Biochemist: The target is a PadR family transcriptional regulator from Streptosporangiales: MKGIETCVNGLEATMSSTIPTLGFAILSVLARADSTGYEIAGRMRNPVARFWTASHSQIHADLRRLLDSGLVGYTTAPGPGPQEKKIYSITAEGLDALREWVTEPPRPQPERDELVLKTYAAWLADPAALIAMFRTALREHEGRLAEYEAAWASVEEEAPAFGTSRFGNMAALRCGLTYERHRADWCRWMIDQLSSSLKPS

The starting design is an 85-residue minibinder: MSEFMRELLDILYDFAKSDENDLEDFIEFFNNFADRNEEEWEANPEYKEDIEEIREYLKDAKDYEDLKEFLKRMISDLLERYGDE

Predicted complex (target, then binder):
């Protein structure tokens, strides 16, 4: 019955369509280690694994939804402060949902790239000012690239096997590394083009 | 402004703007933040007063919308005292 309405559009909604992407990000953190809500937020701020941004309140709201759905549970533990703390864990049902979701085709995301939009309009601007802007962007990409290259040397030597959480770290790092390299190369090309268009007076 | 105060302000702001949370969500998150950073705010009398003011409010808090108003006042006060200094 469900499939009839969507056959023309190709992809069908699945059970994972009721869980937002942030929910699966939370499940991914918990599949690696039991955590408090604060620890989940901290693990999402890892510079190398900045795969999803969310506010502290959004993380906690989605954590409650996962709890209500039976995809996570918690135990309590004494903390150093005045109250017991909740330590969340992924359930078997949560792990099954995450496994199904990982193999589904990713939903299309509208790409918003301010630098590319500026480039489309660049013909209207002063070439020297554009070069300065692209040098700033290049410096930022080169900084992240150097950081990722340093991390990559250690990960490459370890060569973590498929089926370990360390493989996921390696795969995500590889994606970030190739992205920053591509962006740096593009910024350099733009600077070269703009520099060639300037003639000494 | 310290990384501690920046993170505290971020937490207060996120919850002050939220329509999807309740009082227990904030209490849980804030107490975990405070516990994890205890060494830093215990060492600073002004930070300690700020953390304790929030904890005192939470003892009698009953309504998330009232909490949001408290958080907005707290944010304003913290920014005035620590914003550029």
């Amino acid at each position: 019955m469900k499939g009839i309405e969507t056959c023309v559009n190709g992809l069908e909604a699945t059970m994972s369509s009721t869980i937002p992407t942030l929910g699966f990000a939370i499940l991914s953190v918990l599949a690696r280690a039991d955590s408090t809500g604060y620890e989940i937020a901290g693990r999402m701020r890892n510079p190398v694994a900045r795969f999803w941004t969310a506010s502290h309140s959004q993380i906690h709201a989605d954590l409650r939804r996962l709890l209500d759905s039976g995809l996570v549970g918690y135990t309590t533990a004494p903390g150093p402060g005045p109250q017991e703390k909740k330590i969340y864990s992924i359930t078997a049902e949560g792990l099954d949902a995450l496994r199904e979701w990982v193999t589904e085709p990713p939903r299309p995301q509208p790409e918003r790239d301010e630098l590319v939009l500026k480039t489309y309009a660049a013909w209207l601007a002063d070439p020297a000012a554009l070069i300065a802007m692209f040098r700033t962007a290049l410096r930022e990409h080169e900084g992240r690239l150097a950081e990722y290259e340093a991390a990559w040397a250690s990960v490459e030597e370890e060569a973590p096997a498929f089926g370990t959480s360390r493989f996921g770290n390696m795969a995500a790092l590889r994606c970030g590394l190739t992205y920053e390299r591509h962006r740096a190369d593009w910024c350099r090309w733009m600077i070269d083009q703009l520099s060639s268009s300037l003639k000494p007076s | 402004m310290s990384e501690f105060m920046r993170e505290l302000l971020d937490i207060l702001y996120d919850f002050a703007k939220s329509d999807e949370n309740d009082l227990e969500d904030f209490i849980e998150f804030f107490n975990n933040f405070a516990d994890r950073n205890e060494e830093e705010w215990e060492a600073n009398p002004e930070y300690k007063e700020d953390i304790e003011e929030i904890r005192e409010y939470l003892k009698d808090a009953k309504d998330y919308e009232d909490l949001k108003e408290f958080l907005k006042r707290m944010i304003s006060d913290l920014l005035e005292r620590y914003g550029d200094e």

Where do they meet?

Structural biologist: The binder's first two helices and their connecting loop cover target Y38, S55 to S57 and H60, while acidic side chains pair with target R45, R64, R65 and K86. All structures and binding changes here are computed, not measured. Each trial makes swaps in the parent, the best binder so far, and is judged against it.

Biochemist: Is D14N+F33Y enhancing, neutral or detrimental for affinity?

Structural biologist: Predicted to be severely detrimental. In helix 1, D14 hydrogen-bonds to target H56 and S57; in helix 2, F33 rests against target Y38. The swaps remove a charge and add a hydroxyl, but the variant cannot be placed reliably, so its contacts are unknown.

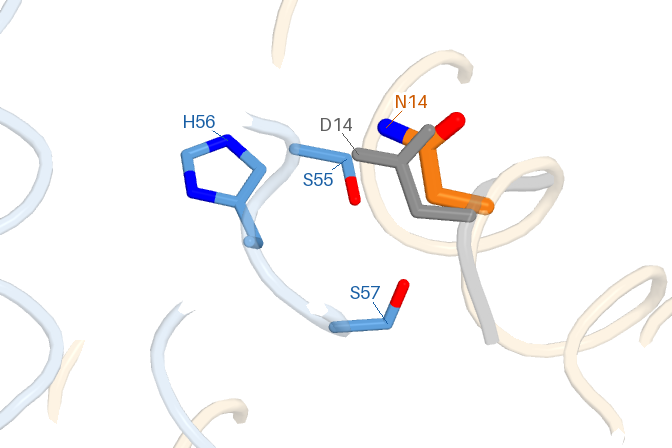
D14N beside target S55, H56 and S57, with the old side chain gray, the new one orange and target residues blue. In every panel, a dashed line is a polar contact in that particular model; the text goes by what most predictions agree on, which may be fewer bonds.

Biochemist: Would E28Y+R55H be a stronger or weaker candidate?

Structural biologist: Much weaker, by prediction. E28 in helix 2 hydrogen-bonds to target H60 and Y88 and forms a salt bridge with K86, which tyrosine cannot replace. Binder R55, in helix 3, only grazes target P82. I suspect the E28 swap, though again there is no dependable structure.

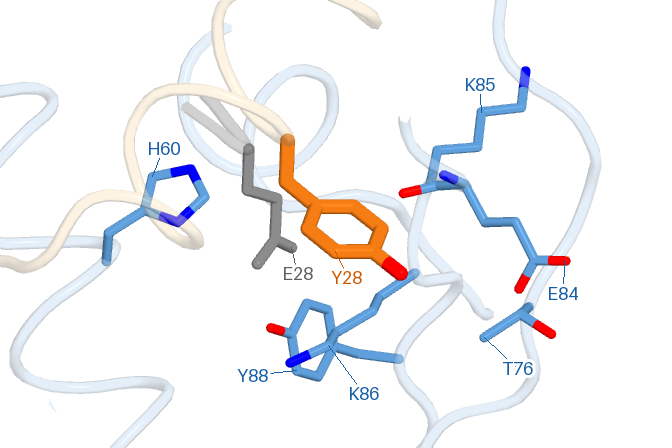
E28Y near target H60, K86 and Y88.

Biochemist: Is I27Q+N31E+N32Y+R36N predicted to strengthen or weaken binding?

Structural biologist: Predicted to weaken it. Along helix 2, Q27 and E31 meet target Q83 and P82 respectively, and Y32 bonds to the backbone of target K85 and K86. However, N36 lacks the salt bridge to target E39, and binder E28 loses its hydrogen bond to target H60 and packing against Y88. Those losses may outweigh the gains.

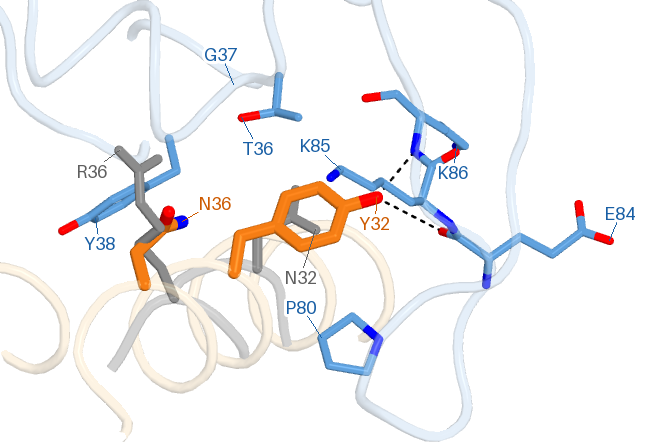
N32Y+R36N near target T36, Y38, K85 and K86.

Biochemist: Is N32D+R36T deleterious to binding?

Structural biologist: No, it is predicted to be advantageous, and becomes the parent. Both positions still touch target Y38, and D32 keeps target T36, although the bridge to target E39 goes. The contacts don't explain the gain; a more negative helix may suit this basic site.

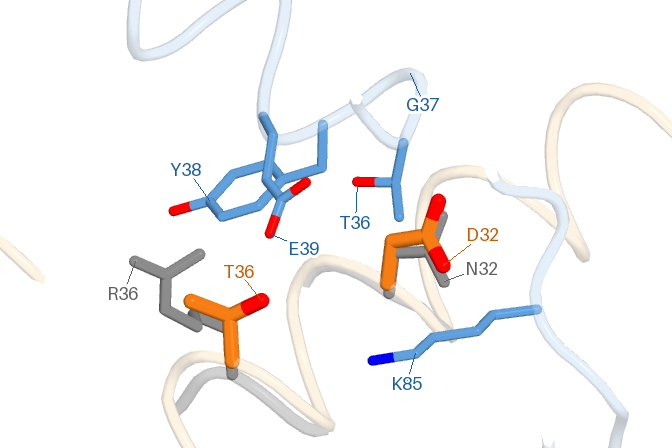
N32D+R36T near target T36, Y38, E39 and K85.

Biochemist: With E7Y+E20Y, would you call the binder stronger or weaker?

Structural biologist: Far weaker, as modelled. E7 in helix 1 and E20 in the loop give up salt bridges to target R45 and R65. Y7 lies against target Y38, R45 and H56, and Y20 bonds to target S57, but these contacts apparently cannot replace the charge pairs.

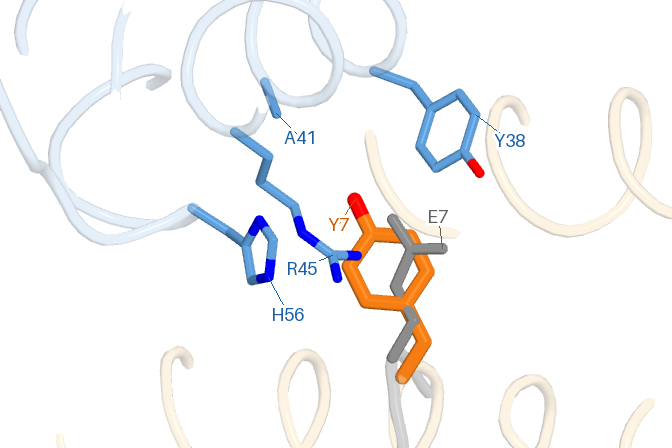
E7Y among target Y38, R45 and H56.

Biochemist: How would you classify E7L+N21R+F33M+E38M?

Structural biologist: Strongly detrimental, in the prediction. L7 still touches target Y38 but loses the hydrogen bond to it and the bridge to R45. In the binder's loop, R21 abandons asparagine's bond to the target S57 backbone. M33 and M38 retain contact with target Y38 and P80 respectively, so the polar losses look likelier causes.

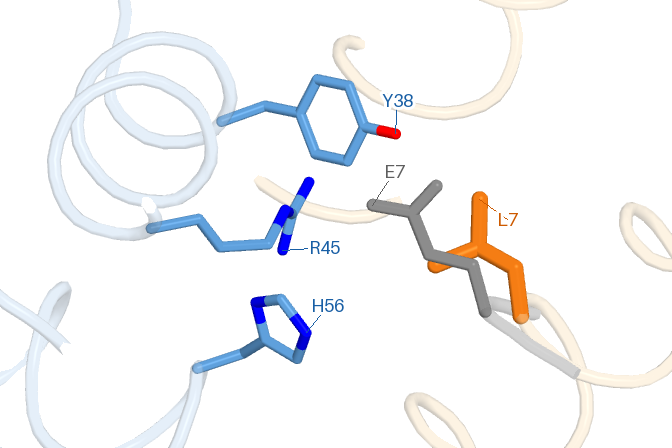
E7L beside target Y38, R45 and H56.

Biochemist: Is D14S+F15Y+D25N+F33I a stronger or weaker candidate?

Structural biologist: Much weaker, the model suggests. S14 bonds to target S55 and S57, but both it and Y15 lose target H56. In helix 2, N25 reduces the salt bridge with target R64 to a hydrogen bond, while I33 stays on target Y38. Removing two carboxylates may be the main cost.

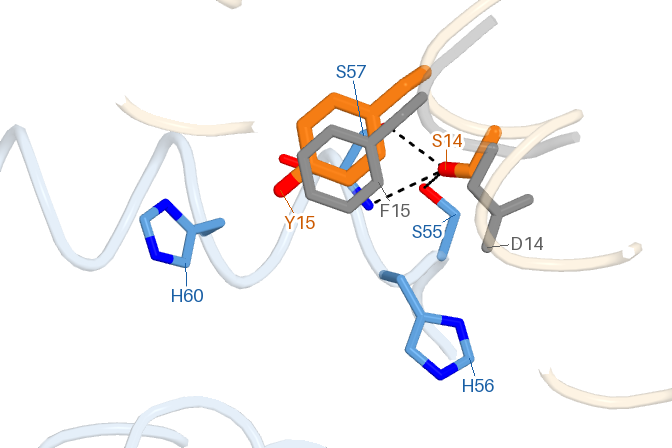
D14S+F15Y beside target S55, H56 and S57.

Biochemist: Should E24S+F29L strengthen or weaken binding?

Structural biologist: Neither; predicted binding stays about the same, and the parent stays. Binder position 24 has no lasting contact either way. L29, in helix 2, loses target G37 and A41 but keeps Y38, H56 and H60, so a smaller hydrophobic group seems adequate.

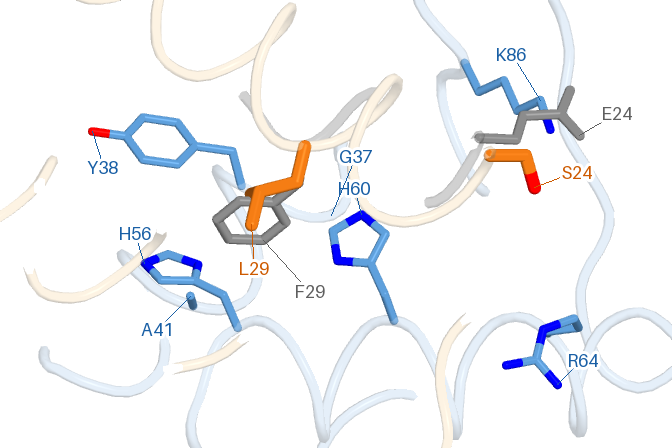
E24S+F29L with target Y38, H56, H60 and R64.

Biochemist: Is D10Y+F15N+E28L+N31I deleterious?

Structural biologist: Yes, the predicted loss is large. Y10 makes no stable contact, and N15 gives up phenylalanine's packing against target H56 and S57. L28 touches target K86 but cannot pair with its charge or bond to H60 and Y88. I31 reaches target Q83 to K85, apparently without compensating.

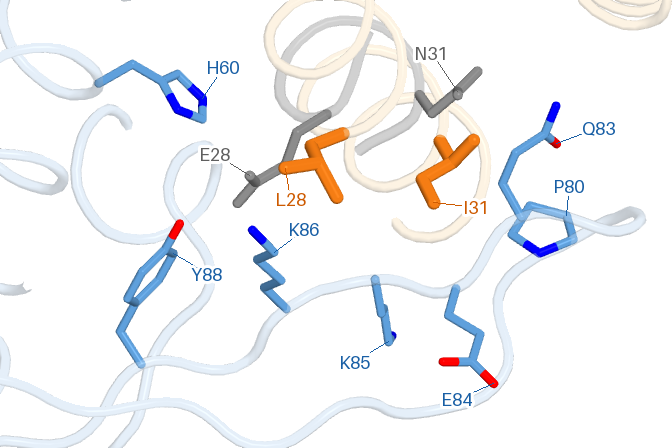
E28L+N31I near target H60, Q83, K86 and Y88.

Biochemist: Would D14Q+S18T give a stronger or weaker binder?

Structural biologist: A far weaker one, computationally. T18, in the loop, sits more firmly against target S57. Q14 bonds to the target backbone but no longer to the H56 side chain. Aspartate's short reach and charge may both matter, though neither swap is isolated.

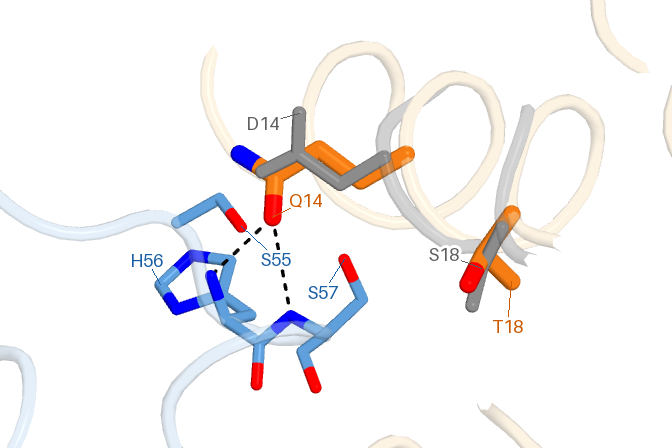
D14Q+S18T beside target S55, H56 and S57.

Biochemist: Is N21T+D25N enhancing, neutral or detrimental?

Structural biologist: Detrimental to predicted affinity. T21 touches target S57 without bonding to its backbone. N25 loses target H60 and keeps only a hydrogen bond to R64. Simply staying polar seems insufficient for this pair.

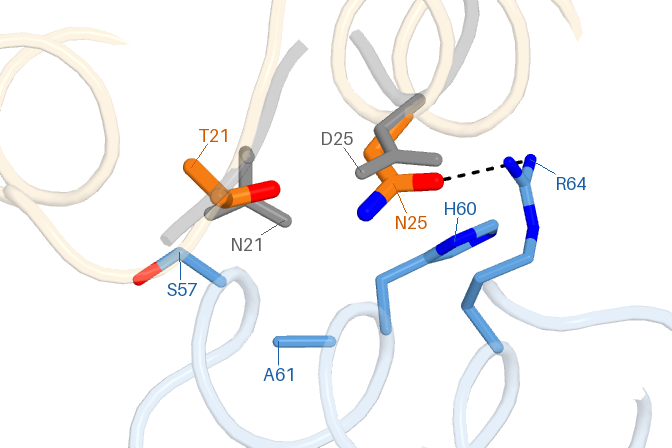
N21T+D25N near target S57, H60 and R64.

Biochemist: Would E7D+E24K+D35E+N37A be a stronger or weaker candidate?

Structural biologist: Weaker, it seems from the model. D7 preserves glutamate's contacts, and K24 finds no steady partner. Further along helix 2, E35 moves from target P80 and G81 to K85, and A37 cannot hydrogen-bond to target Y38. Binder D25 and E28 also lose their bonds to target H60, so the cost may be distributed.

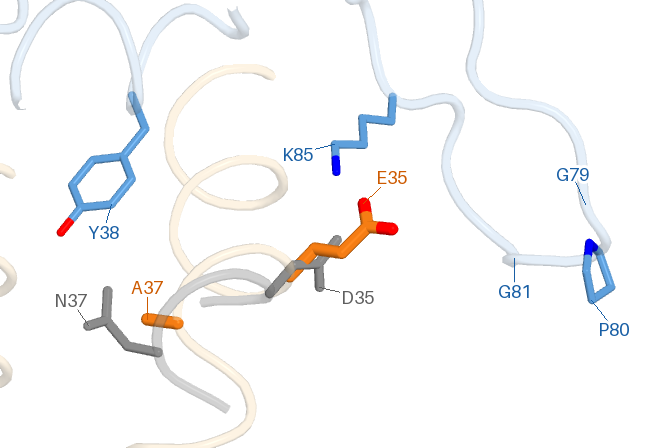
D35E+N37A near target Y38, P80, G81 and K85.

Biochemist: Is E20D+F29Y+T36V+E38Y predicted to strengthen or weaken binding?

Structural biologist: Neither; expected binding is comparable, so these swaps are not kept. D20 trades the bridge with target R65 for a bond from its backbone to target R64. Y29 adds a hydrogen bond to target H56, V36 stays against target Y38, and binder Y38 leaves target P80. Gains and losses may cancel.

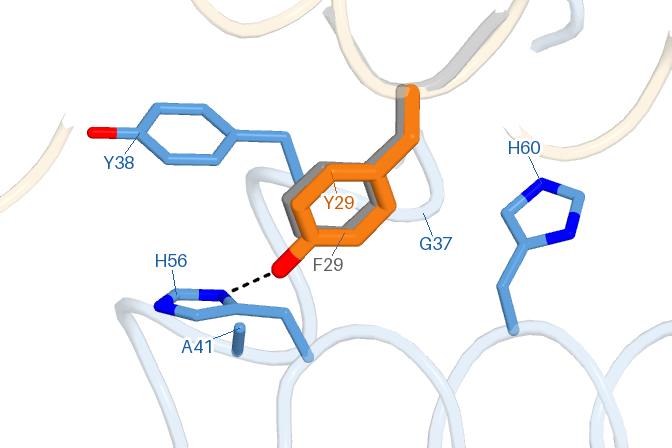
F29Y among target G37, Y38, H56 and H60.

Biochemist: Is E7F+D10T+E20I+N21Q deleterious?

Structural biologist: Yes, heavily so in the prediction. F7 and I20 touch target R45 and A61 respectively, but both salt bridges disappear. Q21 loses target S57, while T10 still only brushes target H56. Hydrophobic contact again seems a poor substitute for charge pairing.

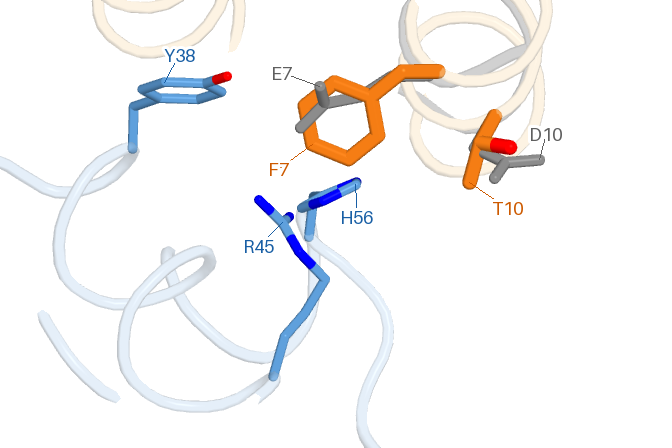
E7F+D10T near target Y38, R45 and H56.

Biochemist: With E7M+E24W, is the result stronger or weaker?

Structural biologist: Much weaker, as computed. W24 has no persistent contact. M7 lies against target Y38 without the hydrogen bond or the R45 bridge, which points to the missing carboxylate.

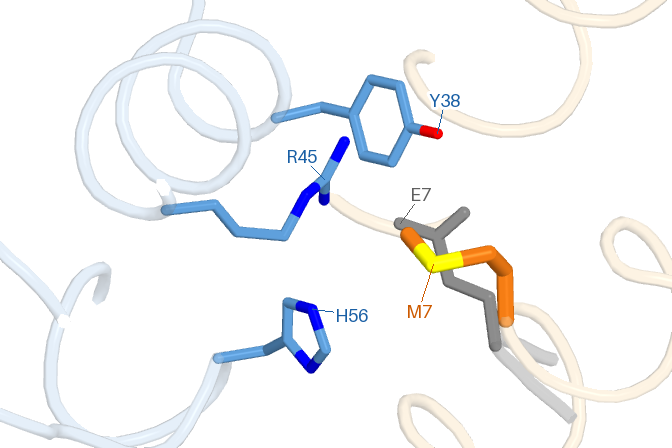
E7M beside target Y38, R45 and H56.

Biochemist: How would you classify D10S+E20D+D22T+E38Y?

Structural biologist: Predicted to be enhancing, and it becomes the parent. D20 bridges to target R65 while its backbone bonds to target R64. S10 and T22 only skim target H56 and R64 respectively, and binder Y38 leaves target P80. Binder E7 also gains a bond to target H56. Since E20D+E38Y appears in a neutral trial too, context seems important; perhaps T22 helps seat the loop.

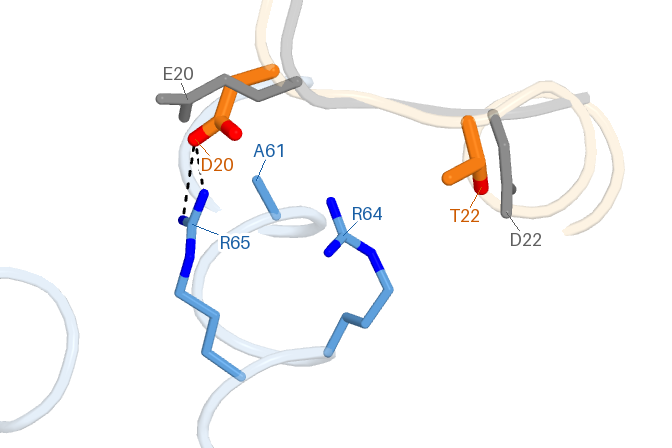
E20D+D22T near target A61, R64 and R65.

Biochemist: Would D14S+D25L be a stronger or weaker candidate?

Structural biologist: Far weaker, by prediction. S14 bonds to target S55, S57 and nearby backbone but loses the H56 side chain. L25 keeps target H60 but cannot form the R64 bridge. Charge seems valuable at one or both positions.

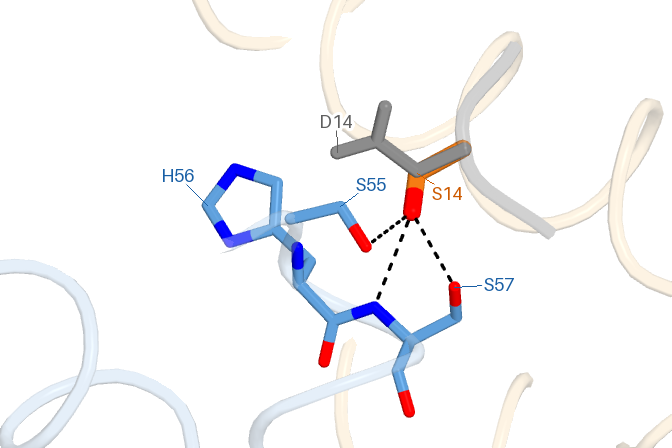
D14S beside target S55, H56 and S57.

Biochemist: Which design is best overall?

Structural biologist: The one combining N32D+R36T with D10S+E20D+D22T+E38Y. Its predicted binding is far better than the starting design's, with a confidently modelled interface: MSEFMRELLSILYDFAKSDDNTLEDFIEFFNDFADTNYEEWEANPEYKEDIEEIREYLKDAKDYEDLKEFLKRMISDLLERYGDE

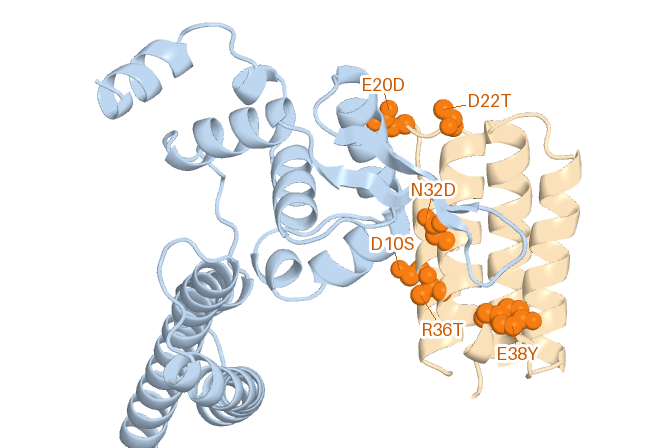
The final complex, with the target pale blue, the binder pale orange and side chains that differ from the start as orange spheres.

Biochemist: What does this target want from a binder?

Structural biologist: The predictions favor carboxylates facing its basic residues: binder E7, D20, D25 and E28 opposite target R45, R65, R64 and K86 respectively. They also favor short hydrogen-bonding side chains, D14 and N21, against target H56 and S57, and perhaps N37 against target Y38. Binder F15, F29 and F33 supply hydrophobic packing, with leucine or tyrosine apparently tolerated at 29. The small D32 and T36 are favored together beside target Y38.

The predictions argue against exchanging the paired acids for hydrophobic or neutral groups, or lengthening positions 14 and 21, even when new contacts appear. Because every trial combines swaps, each single-position preference remains an inference.